Target, the acyl carrier protein of Buchnera aphidicola subsp. Baizongia pistaciae: MQNIEKKIKKIIAQQLGLIEQKITNESLLVEDLNADSLDIVELIMAFEEEFNIEITDEEAENLTSVQSIFDIIKKYVF

Starting nanobody (VHH): QVQLVESGGGLVQAGGSLRLSCAASGSGVRSFNRGWYRQAPGKQRELVAAIFVSGFEAYADSVKGRFTISRDNAKNTVYLQMNSLKPGDTAVYYCNLFQNRKGDREEYWGQGTQVTVSS

Co-folded model of the target and the binder:
Amino acid sequence: MQNIEKKIKKIIAQQLGLIEQKITNESLLVEDLNADSLDIVELIMAFEEEFNIEITDEEAENLTSVQSIFDIIKKYVF
Amino acid sequence: QVQLVESGGGLVQAGGSLRLSCAASGSGVRSFNRGWYRQAPGKQRELVAAIFVSGFEAYADSVKGRFTISRDNAKNTVYLQMNSLKPGDTAVYYCNLFQNRKGDREEYWGQGTQVTVSS
């Protein structure tokens, strides 16, 4: 399960141009990682492609932190 | 309709190896992620390994470094190579195809194959 979390952090780092080591589970996408609305859409699309899922509009509205991303992906994998 | 056939289970001594196979047939099977789950008596079924359509591989911490998932898309078959087996790996192993669309999980399960690891 840790390799899923590592993959998610790698995707975030790649999409936002960040150092992966600076991303924590508690990081807030907008406030801490400076994601704008286009960044959020692109992140969602990247996760959907990587994990073969479709994230609902309700789930997308609740994507505020790295941990919230983990929780959504784990729900679909497990 | 989708059908899954597992094979390769059996009795093996601790430290040994087994290779499980799961052949899938039916329309659209290549669009699904593939997983191996296991269930020991009195325990909940747990994910062992998954290979996603993207090619990404995920493993339970208890099997990382010992088990390897792989696929052959031409044969619609997924494999689980199990090395350095321990008595705690004893379980029924199930092949699973899964995907999620708009929050709805679609999945298919095989009948299961018994793996027994003796000390």

The site joins the target's N-terminus (Met1 to Lys7), a helix end and the following loop (Glu49 to Thr56), and the C-terminus (Lys75 to Phe78). The nanobody's CDR1 meets target Phe51 and Asn52, CDR2 covers the first helix and target Glu50 to Asn52, and CDR3 lies between target Glu54 and Tyr76. Numbering is sequential along each chain, not by an antibody scheme, and all edits are in the binder. Every structure, and every verdict on whether binding rises, falls or holds, is computed rather than measured.

Versus the starting design, mutant p.Ser54Gly/p.Phe56Tyr/p.Tyr59Phe is predicted to be a much weaker binder. It has no reliable pose, so only the old contacts offer clues. In CDR2, Ser54 hydrogen-bonds to the side chain and backbone of target Glu50, Phe56 rests on target Asn3, Ile4, Lys7 and Phe51, and Tyr59 is peripheral. Losing the serine hydroxyl or adding one to the packed ring could each be costly.

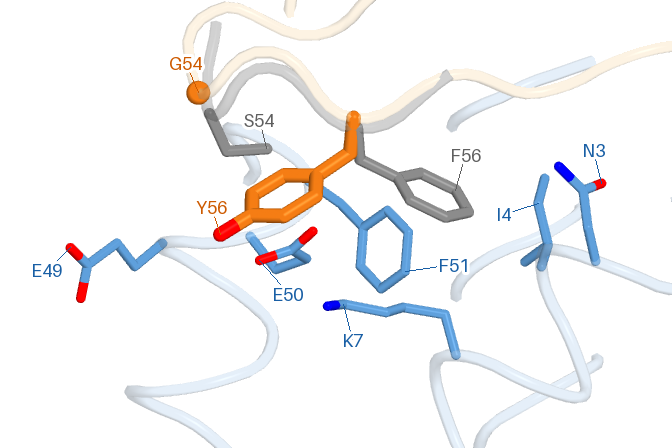
p.Phe56Tyr/p.Ser54Gly laid onto the earlier pose near target Ile4, Glu50 and Phe51, with old side chains gray, new ones orange and target residues blue. Here and below, any dashes link polar atoms that lie close in one sampled model; some don't hold up in repeat predictions, and the text doesn't count them.

With p.Asn33Ser/p.Phe52Val/p.Ser54Lys, predicted binding goes down, and the complex cannot be modelled with confidence. Binder Asn33 in CDR1 normally bonds to the backbone of target Phe51, while binder Phe52 in CDR2 lies against target Phe51 and Val77. The shorter replacements may not reach these partners, and lysine removes the hydroxyl that meets target Glu50.

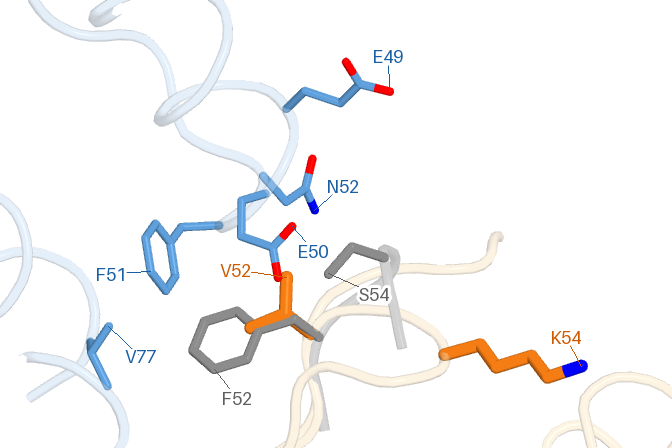
p.Phe52Val/p.Ser54Lys laid onto the earlier pose, with target Glu50, Phe51 and Val77.

With p.Phe32Leu/p.Asn33Gln/p.Gly103Ser, the binder is expected to hold the target far less firmly. No dependable pose emerges. Binder Phe32 and Gly103 only graze the target, so one suspect is position 33, where glutamine's extra carbon could misplace the amide that bonds to target Phe51. The other edits might instead alter loop shape.

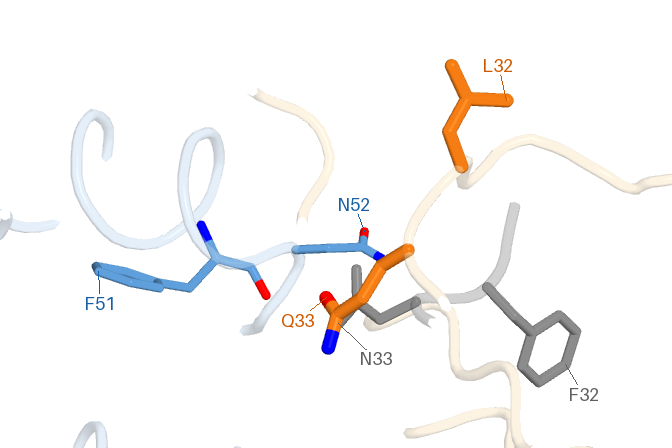
p.Asn33Gln/p.Phe32Leu beside target Phe51 and Asn52.

Mutant p.Ser54Tyr/p.Phe56Trp falls far short of the starting design in the prediction, and its placement is uncertain. Both edits enlarge CDR2 side chains already in contact, one with target Glu50 and the other with the patch around target Ile4 and Phe51. Crowding is a plausible cause.

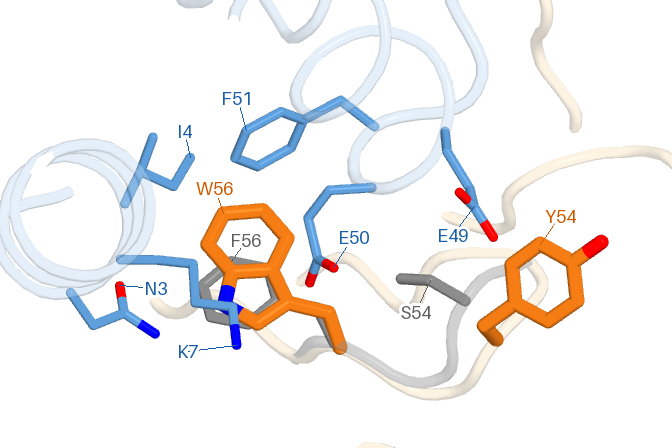
p.Phe56Trp/p.Ser54Tyr laid onto the earlier pose, with target Ile4, Lys7, Glu50 and Phe51.

Against the starting design, p.Tyr59Ala/p.Phe98Leu/p.Gln99Asn is predicted to be a much stronger binder. It becomes the best design so far, and all three edits carry forward. In CDR3, Phe98 and Gln99 hardly reach the target, whereas Leu98 packs against target Val77 and Asn99 hydrogen-bonds to target Asn52. Binder Ala59 remains peripheral, and Arg105 gains a bond to the backbone of target Phe78.

Some contacts go: binder Asn33's packing on target Asn52, framework Tyr37's bond to target Val77, and Ser54's bond to the target Glu50 side chain. The smaller CDR3 residues may seat the loop better, although no edit is tested alone.

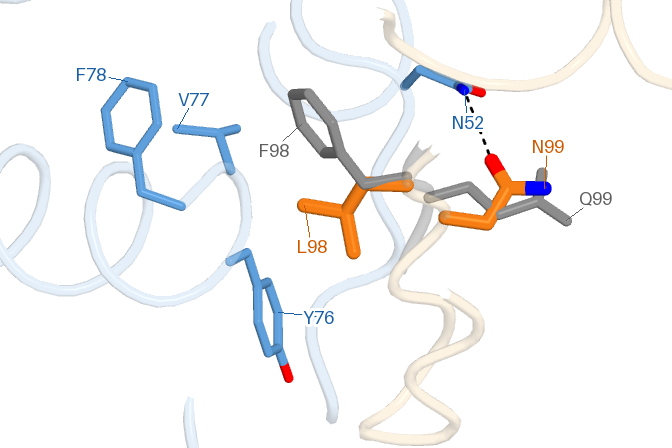
p.Phe98Leu/p.Gln99Asn with target Asn52, Tyr76, Val77 and Phe78.

With p.Ala58Asp/p.Ala59Tyr, predicted binding stays about level, and the edits are not kept. Ala58 touches target Ile4, while Asp58 lies against the more polar Asn3. A backbone bond to target Glu54 is lost at binder Asn100 and gained at Lys102, and binder Glu57 loses its bond to target Asn3. The restored tyrosine still only brushes the target, hinting that the previous gain owes more to CDR3.

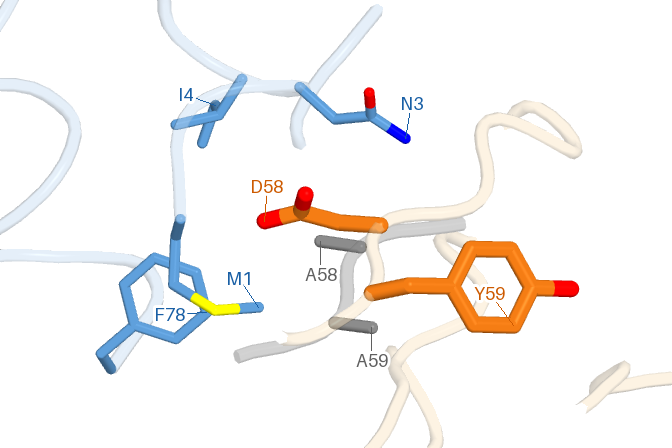
p.Ala58Asp/p.Ala59Tyr near target Met1, Asn3, Ile4 and Phe78.

With p.Ala59Ile/p.Leu98Arg/p.Arg101Lys, the modelled binder holds the target less firmly. Ile59 remains marginal. Arg98 trades leucine's packing on target Val77 for bonds to the backbone of target Tyr76 and Val77. In CDR3, Arg101 bonds to target Asn52 and lies along Glu54, but Lys101 merely rests on Asn52. Binder Arg105 also releases target Phe78. The new polar contacts apparently do not repay these losses.

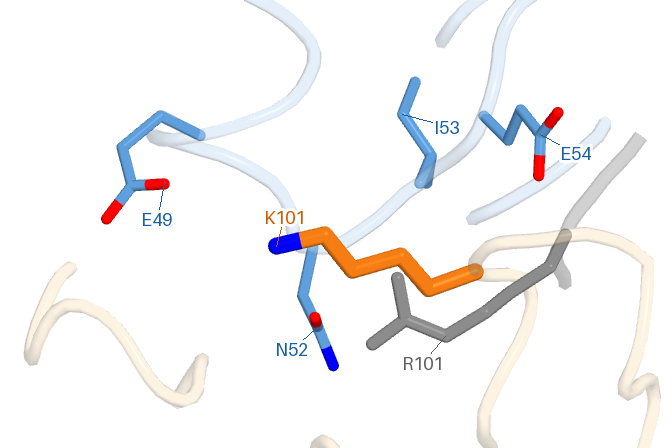
p.Arg101Lys with target Glu49, Asn52, Ile53 and Glu54.

Mutant p.Val53Leu/p.Ser54Phe/p.Arg105Leu is computed to perform far below the best design so far, with no trustworthy pose. Binder Val53 normally sits against target Asn52, so the CDR2 edits add hydrophobic bulk at a polar edge beside target Glu50. Leucine at 105 also lacks the donor groups that arginine offers the backbone of target Phe78.

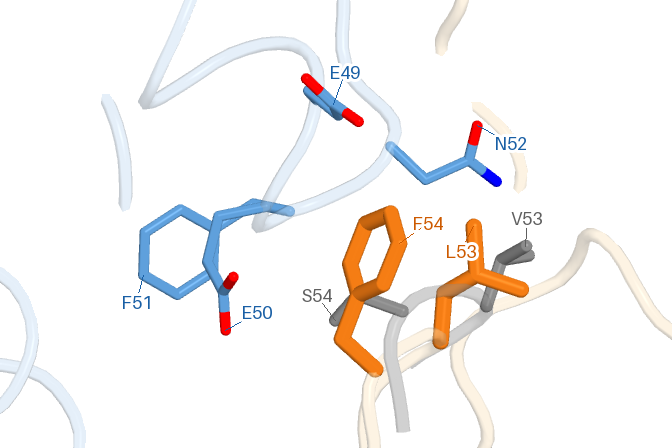
p.Ser54Phe/p.Val53Leu beside target Glu49 to Asn52.

Compared with the best design so far, p.Ser54Trp/p.Ala58Gly/p.Ala59Glu is predicted to be a much weaker binder. The model cannot settle on a pose. Tryptophan puts a large ring where a small serine meets target Glu50, glycine removes the methyl that touches target Ile4, and glutamate adds charge facing an acidic protein. Any of these could contribute.

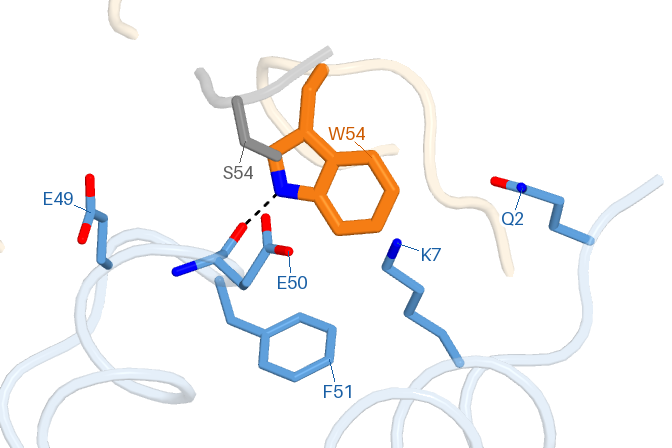
p.Ser54Trp with target Lys7, Glu49, Glu50 and Phe51.

With p.Ala58Leu/p.Asn100Arg, expected binding drops sharply. Leu58 contacts target Phe78 instead of Ile4. In CDR3, Asn100 makes a backbone-to-backbone bond with target Glu54 and both bonds to and packs against target Tyr76; Arg100 keeps only the packing. Binder Lys102 picks up a bond to target Glu54, but Leu98 and Arg105 lose target Val77 and Phe78, suggesting that the larger residues unseat CDR3.

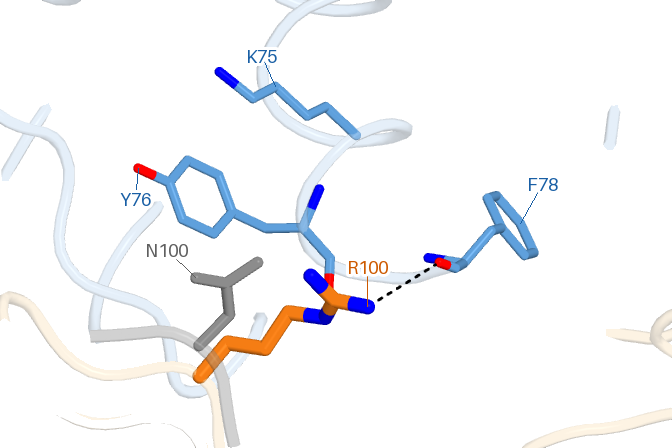
p.Asn100Arg with target Lys75, Tyr76 and Phe78.

With p.Ser54Lys/p.Glu57Gln/p.Asn100Val, the binder is predicted to grip the target less firmly. Lys54 gives up target Glu50 for a salt bridge with Glu49, and Gln57 preserves the backbone bond to target Asn3. Val100 keeps the contacts with the target Glu54 backbone and Tyr76 but, lacking a side-chain amide, loses the bond to the Tyr76 backbone. Neither the salt bridge nor a new bond from binder Arg105 to target Lys75 seems to compensate.

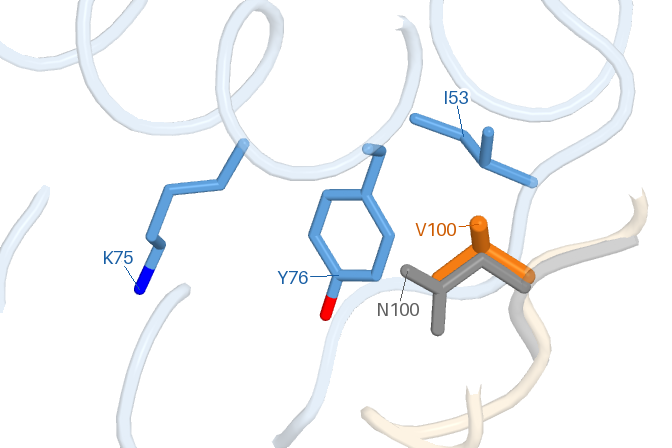
p.Asn100Val with target Ile53, Lys75 and Tyr76.

Mutant p.Phe32Tyr/p.Gly103Lys/p.Arg105Leu trails the best design so far by a wide predicted margin. Tyr32, like phenylalanine, only grazes target Asn52. Neither Lys103 nor Leu105 makes a lasting contact, so the bond to target Phe78 disappears, and binder Asn100 stops packing against target Tyr76. Gains elsewhere, including a salt bridge from binder Arg101 to target Glu59, apparently cannot replace this hold on the C-terminus.

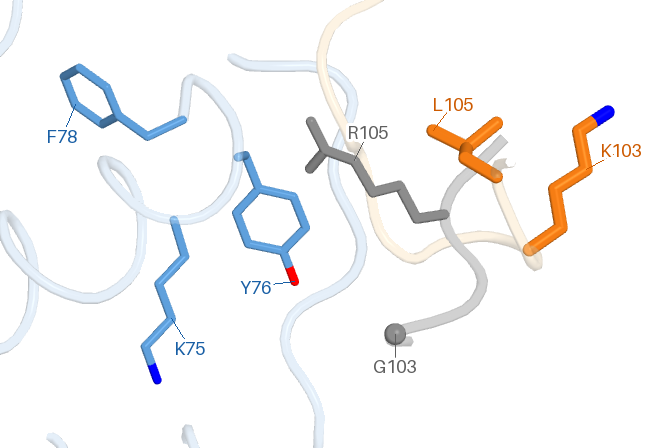
p.Arg105Leu/p.Gly103Lys with target Lys75, Tyr76 and Phe78.

Relative to the best design so far, p.Asn33Ile/p.Ala59His is expected to be a much weaker binder, and no convincing pose is found. Binder Asn33 here bonds to target Asn52 and the Phe51 backbone, which an isoleucine side chain cannot do. Since position 59 accommodates alanine or tyrosine, the lost amide is the likelier cause.

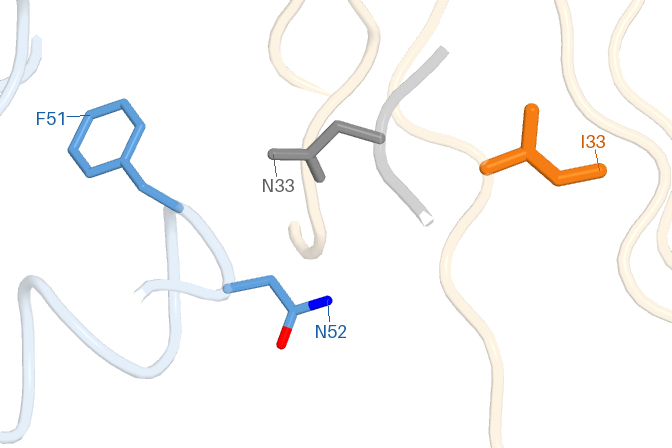
p.Asn33Ile beside target Phe51 and Asn52.

With p.Phe32Ile/p.Glu57Arg/p.Arg101Trp, predicted binding falls steeply and the pose is unresolved. Binder Phe32 is marginal, and Glu57 reaches target Asn3 through its backbone, so their contacts explain little. Tryptophan at 101 replaces a flexible, positive side chain with a rigid ring, probably a poor match for target Asn52 and Glu54.

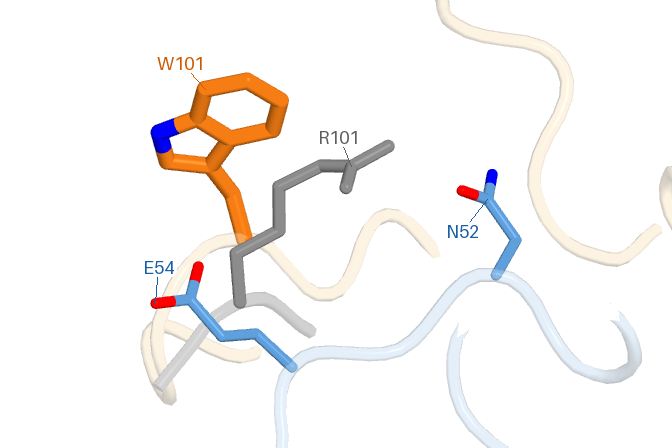
p.Arg101Trp beside target Asn52 and Glu54.

With p.Leu98Phe/p.Arg101Ile, the binder holds the target far less firmly in the model. Phe98 loses leucine's packing on target Val77 and is marginal again. Ile101 still touches target Glu54 but cannot bond to Asn52. Binder Tyr37 regains target Val77, and Arg105 switches from target Phe78 back to Tyr76. This partial return to the starting arrangement is consistent with leucine helping to seat CDR3.

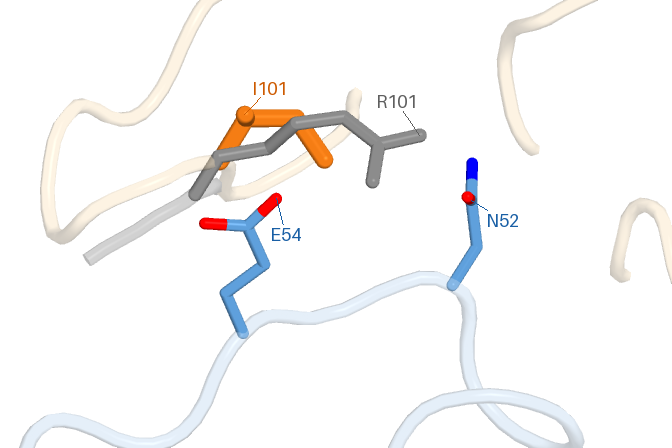
p.Arg101Ile with target Asn52 and Glu54.

Mutant p.Ala59Pro/p.Asp104Ile is predicted to outperform the best design so far and takes its place, with both edits carried forward. Pro59 only skims target Met1 and Asn3, and CDR3 position 104 has no lasting contact before or after. Elsewhere, binder Phe52 gains target Ile4, Asn33 packs against target Asn52 again, and Ser54 recovers the target Glu50 side chain, while Glu57 loses its bond to target Asn3. The effect looks indirect: proline may stiffen the backbone, or removing aspartate may ease repulsion from the acidic target.

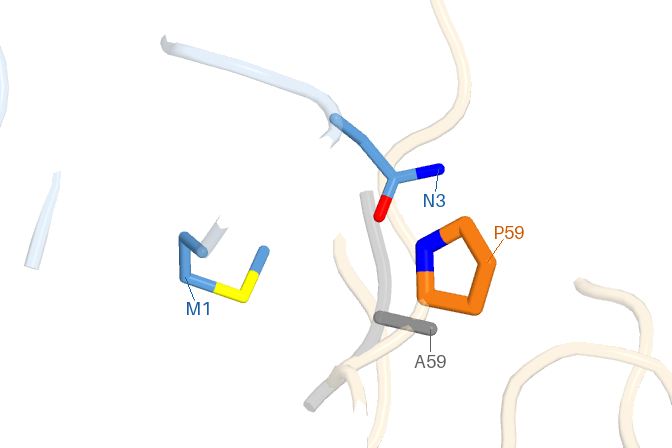
p.Ala59Pro near target Met1 and Asn3.

Versus this new best design, p.Ser54Arg/p.Phe56Arg/p.Pro59Leu is predicted to be a much weaker binder, with no credible pose. It removes the serine that bonds to target Glu50, the ring covering target Ile4 and Phe51, and the proline. Arginine at 56 would also sit near target Lys7, so positive charge may be unwelcome there despite the target's overall acidity.

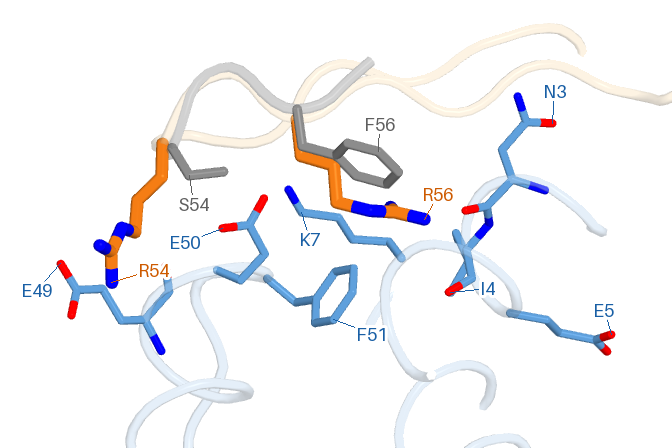
p.Phe56Arg/p.Ser54Arg laid onto the earlier pose, with target Ile4, Lys7, Glu50 and Phe51.

With p.Ser31Arg/p.Ala58Lys, computed binding goes down heavily, and the binder cannot be placed reliably. Ser31 in CDR1 bonds to target Asn52 through its backbone, which arginine could in principle still do. Lysine puts a long, charged chain where Ala58 meets hydrophobic target Ile4, but the contacts do not show which edit is responsible.

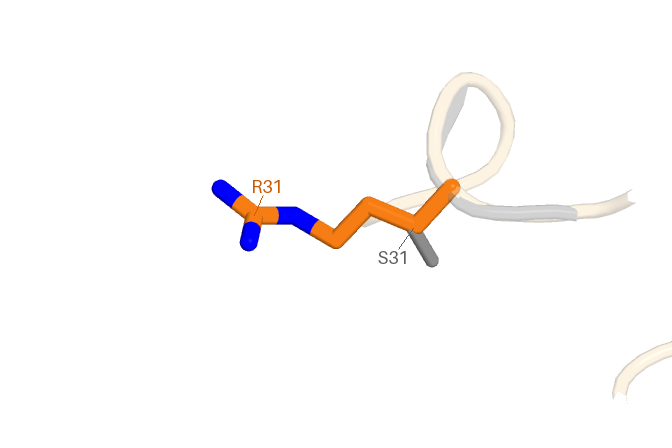
p.Ser31Arg laid onto the earlier pose, with no target residue close enough to be drawn.

The best design overall is p.Tyr59Pro/p.Phe98Leu/p.Gln99Asn/p.Asp104Ile, which has a confidently modelled interface and is predicted to bind far better than the start.

Final nanobody: QVQLVESGGGLVQAGGSLRLSCAASGSGVRSFNRGWYRQAPGKQRELVAAIFVSGFEAPADSVKGRFTISRDNAKNTVYLQMNSLKPGDTAVYYCNLLNNRKGIREEYWGQGTQVTVSS

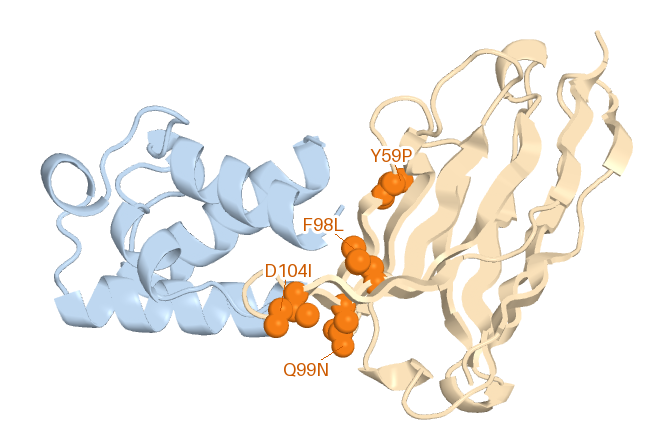
The whole final complex, with the target pale blue, the binder pale orange and side chains that differ from the start as orange spheres.

The predictions favor a binder that covers the target's hydrophobic patch and hydrogen-bonds to the polar groups around it, though every preference is inferred from combined edits. Binder Phe52 and Phe56 supply rings for target Ile4 and Phe51, Ala58 adds a small contact with Ile4, and Leu98 and framework Leu47 pack against the target's C-terminus. Short polar side chains suit the rim: binder Asn33 for the target Phe51 backbone, Ser54 for Glu50, Asn99 for Asn52 and Asn100 for Tyr76. In CDR3, the backbones of Asn100 and Lys102 pair with target Glu54, Arg101 lies along that glutamate, Gly103 bonds to target Tyr76, and Arg105 reaches the target Phe78 backbone. Pro59 and Ile104 are favored as a pair despite making little contact.

The changes to avoid, by these predictions, are replacing binder Ser54, Phe56, Asn33 or Asn100, putting long side chains at 58, enlarging Leu98, and exchanging Arg101 or Arg105 for hydrophobic residues. Added positive charge is no shortcut on this acidic target, since even the mutants that gain a salt bridge are predicted to bind more weakly.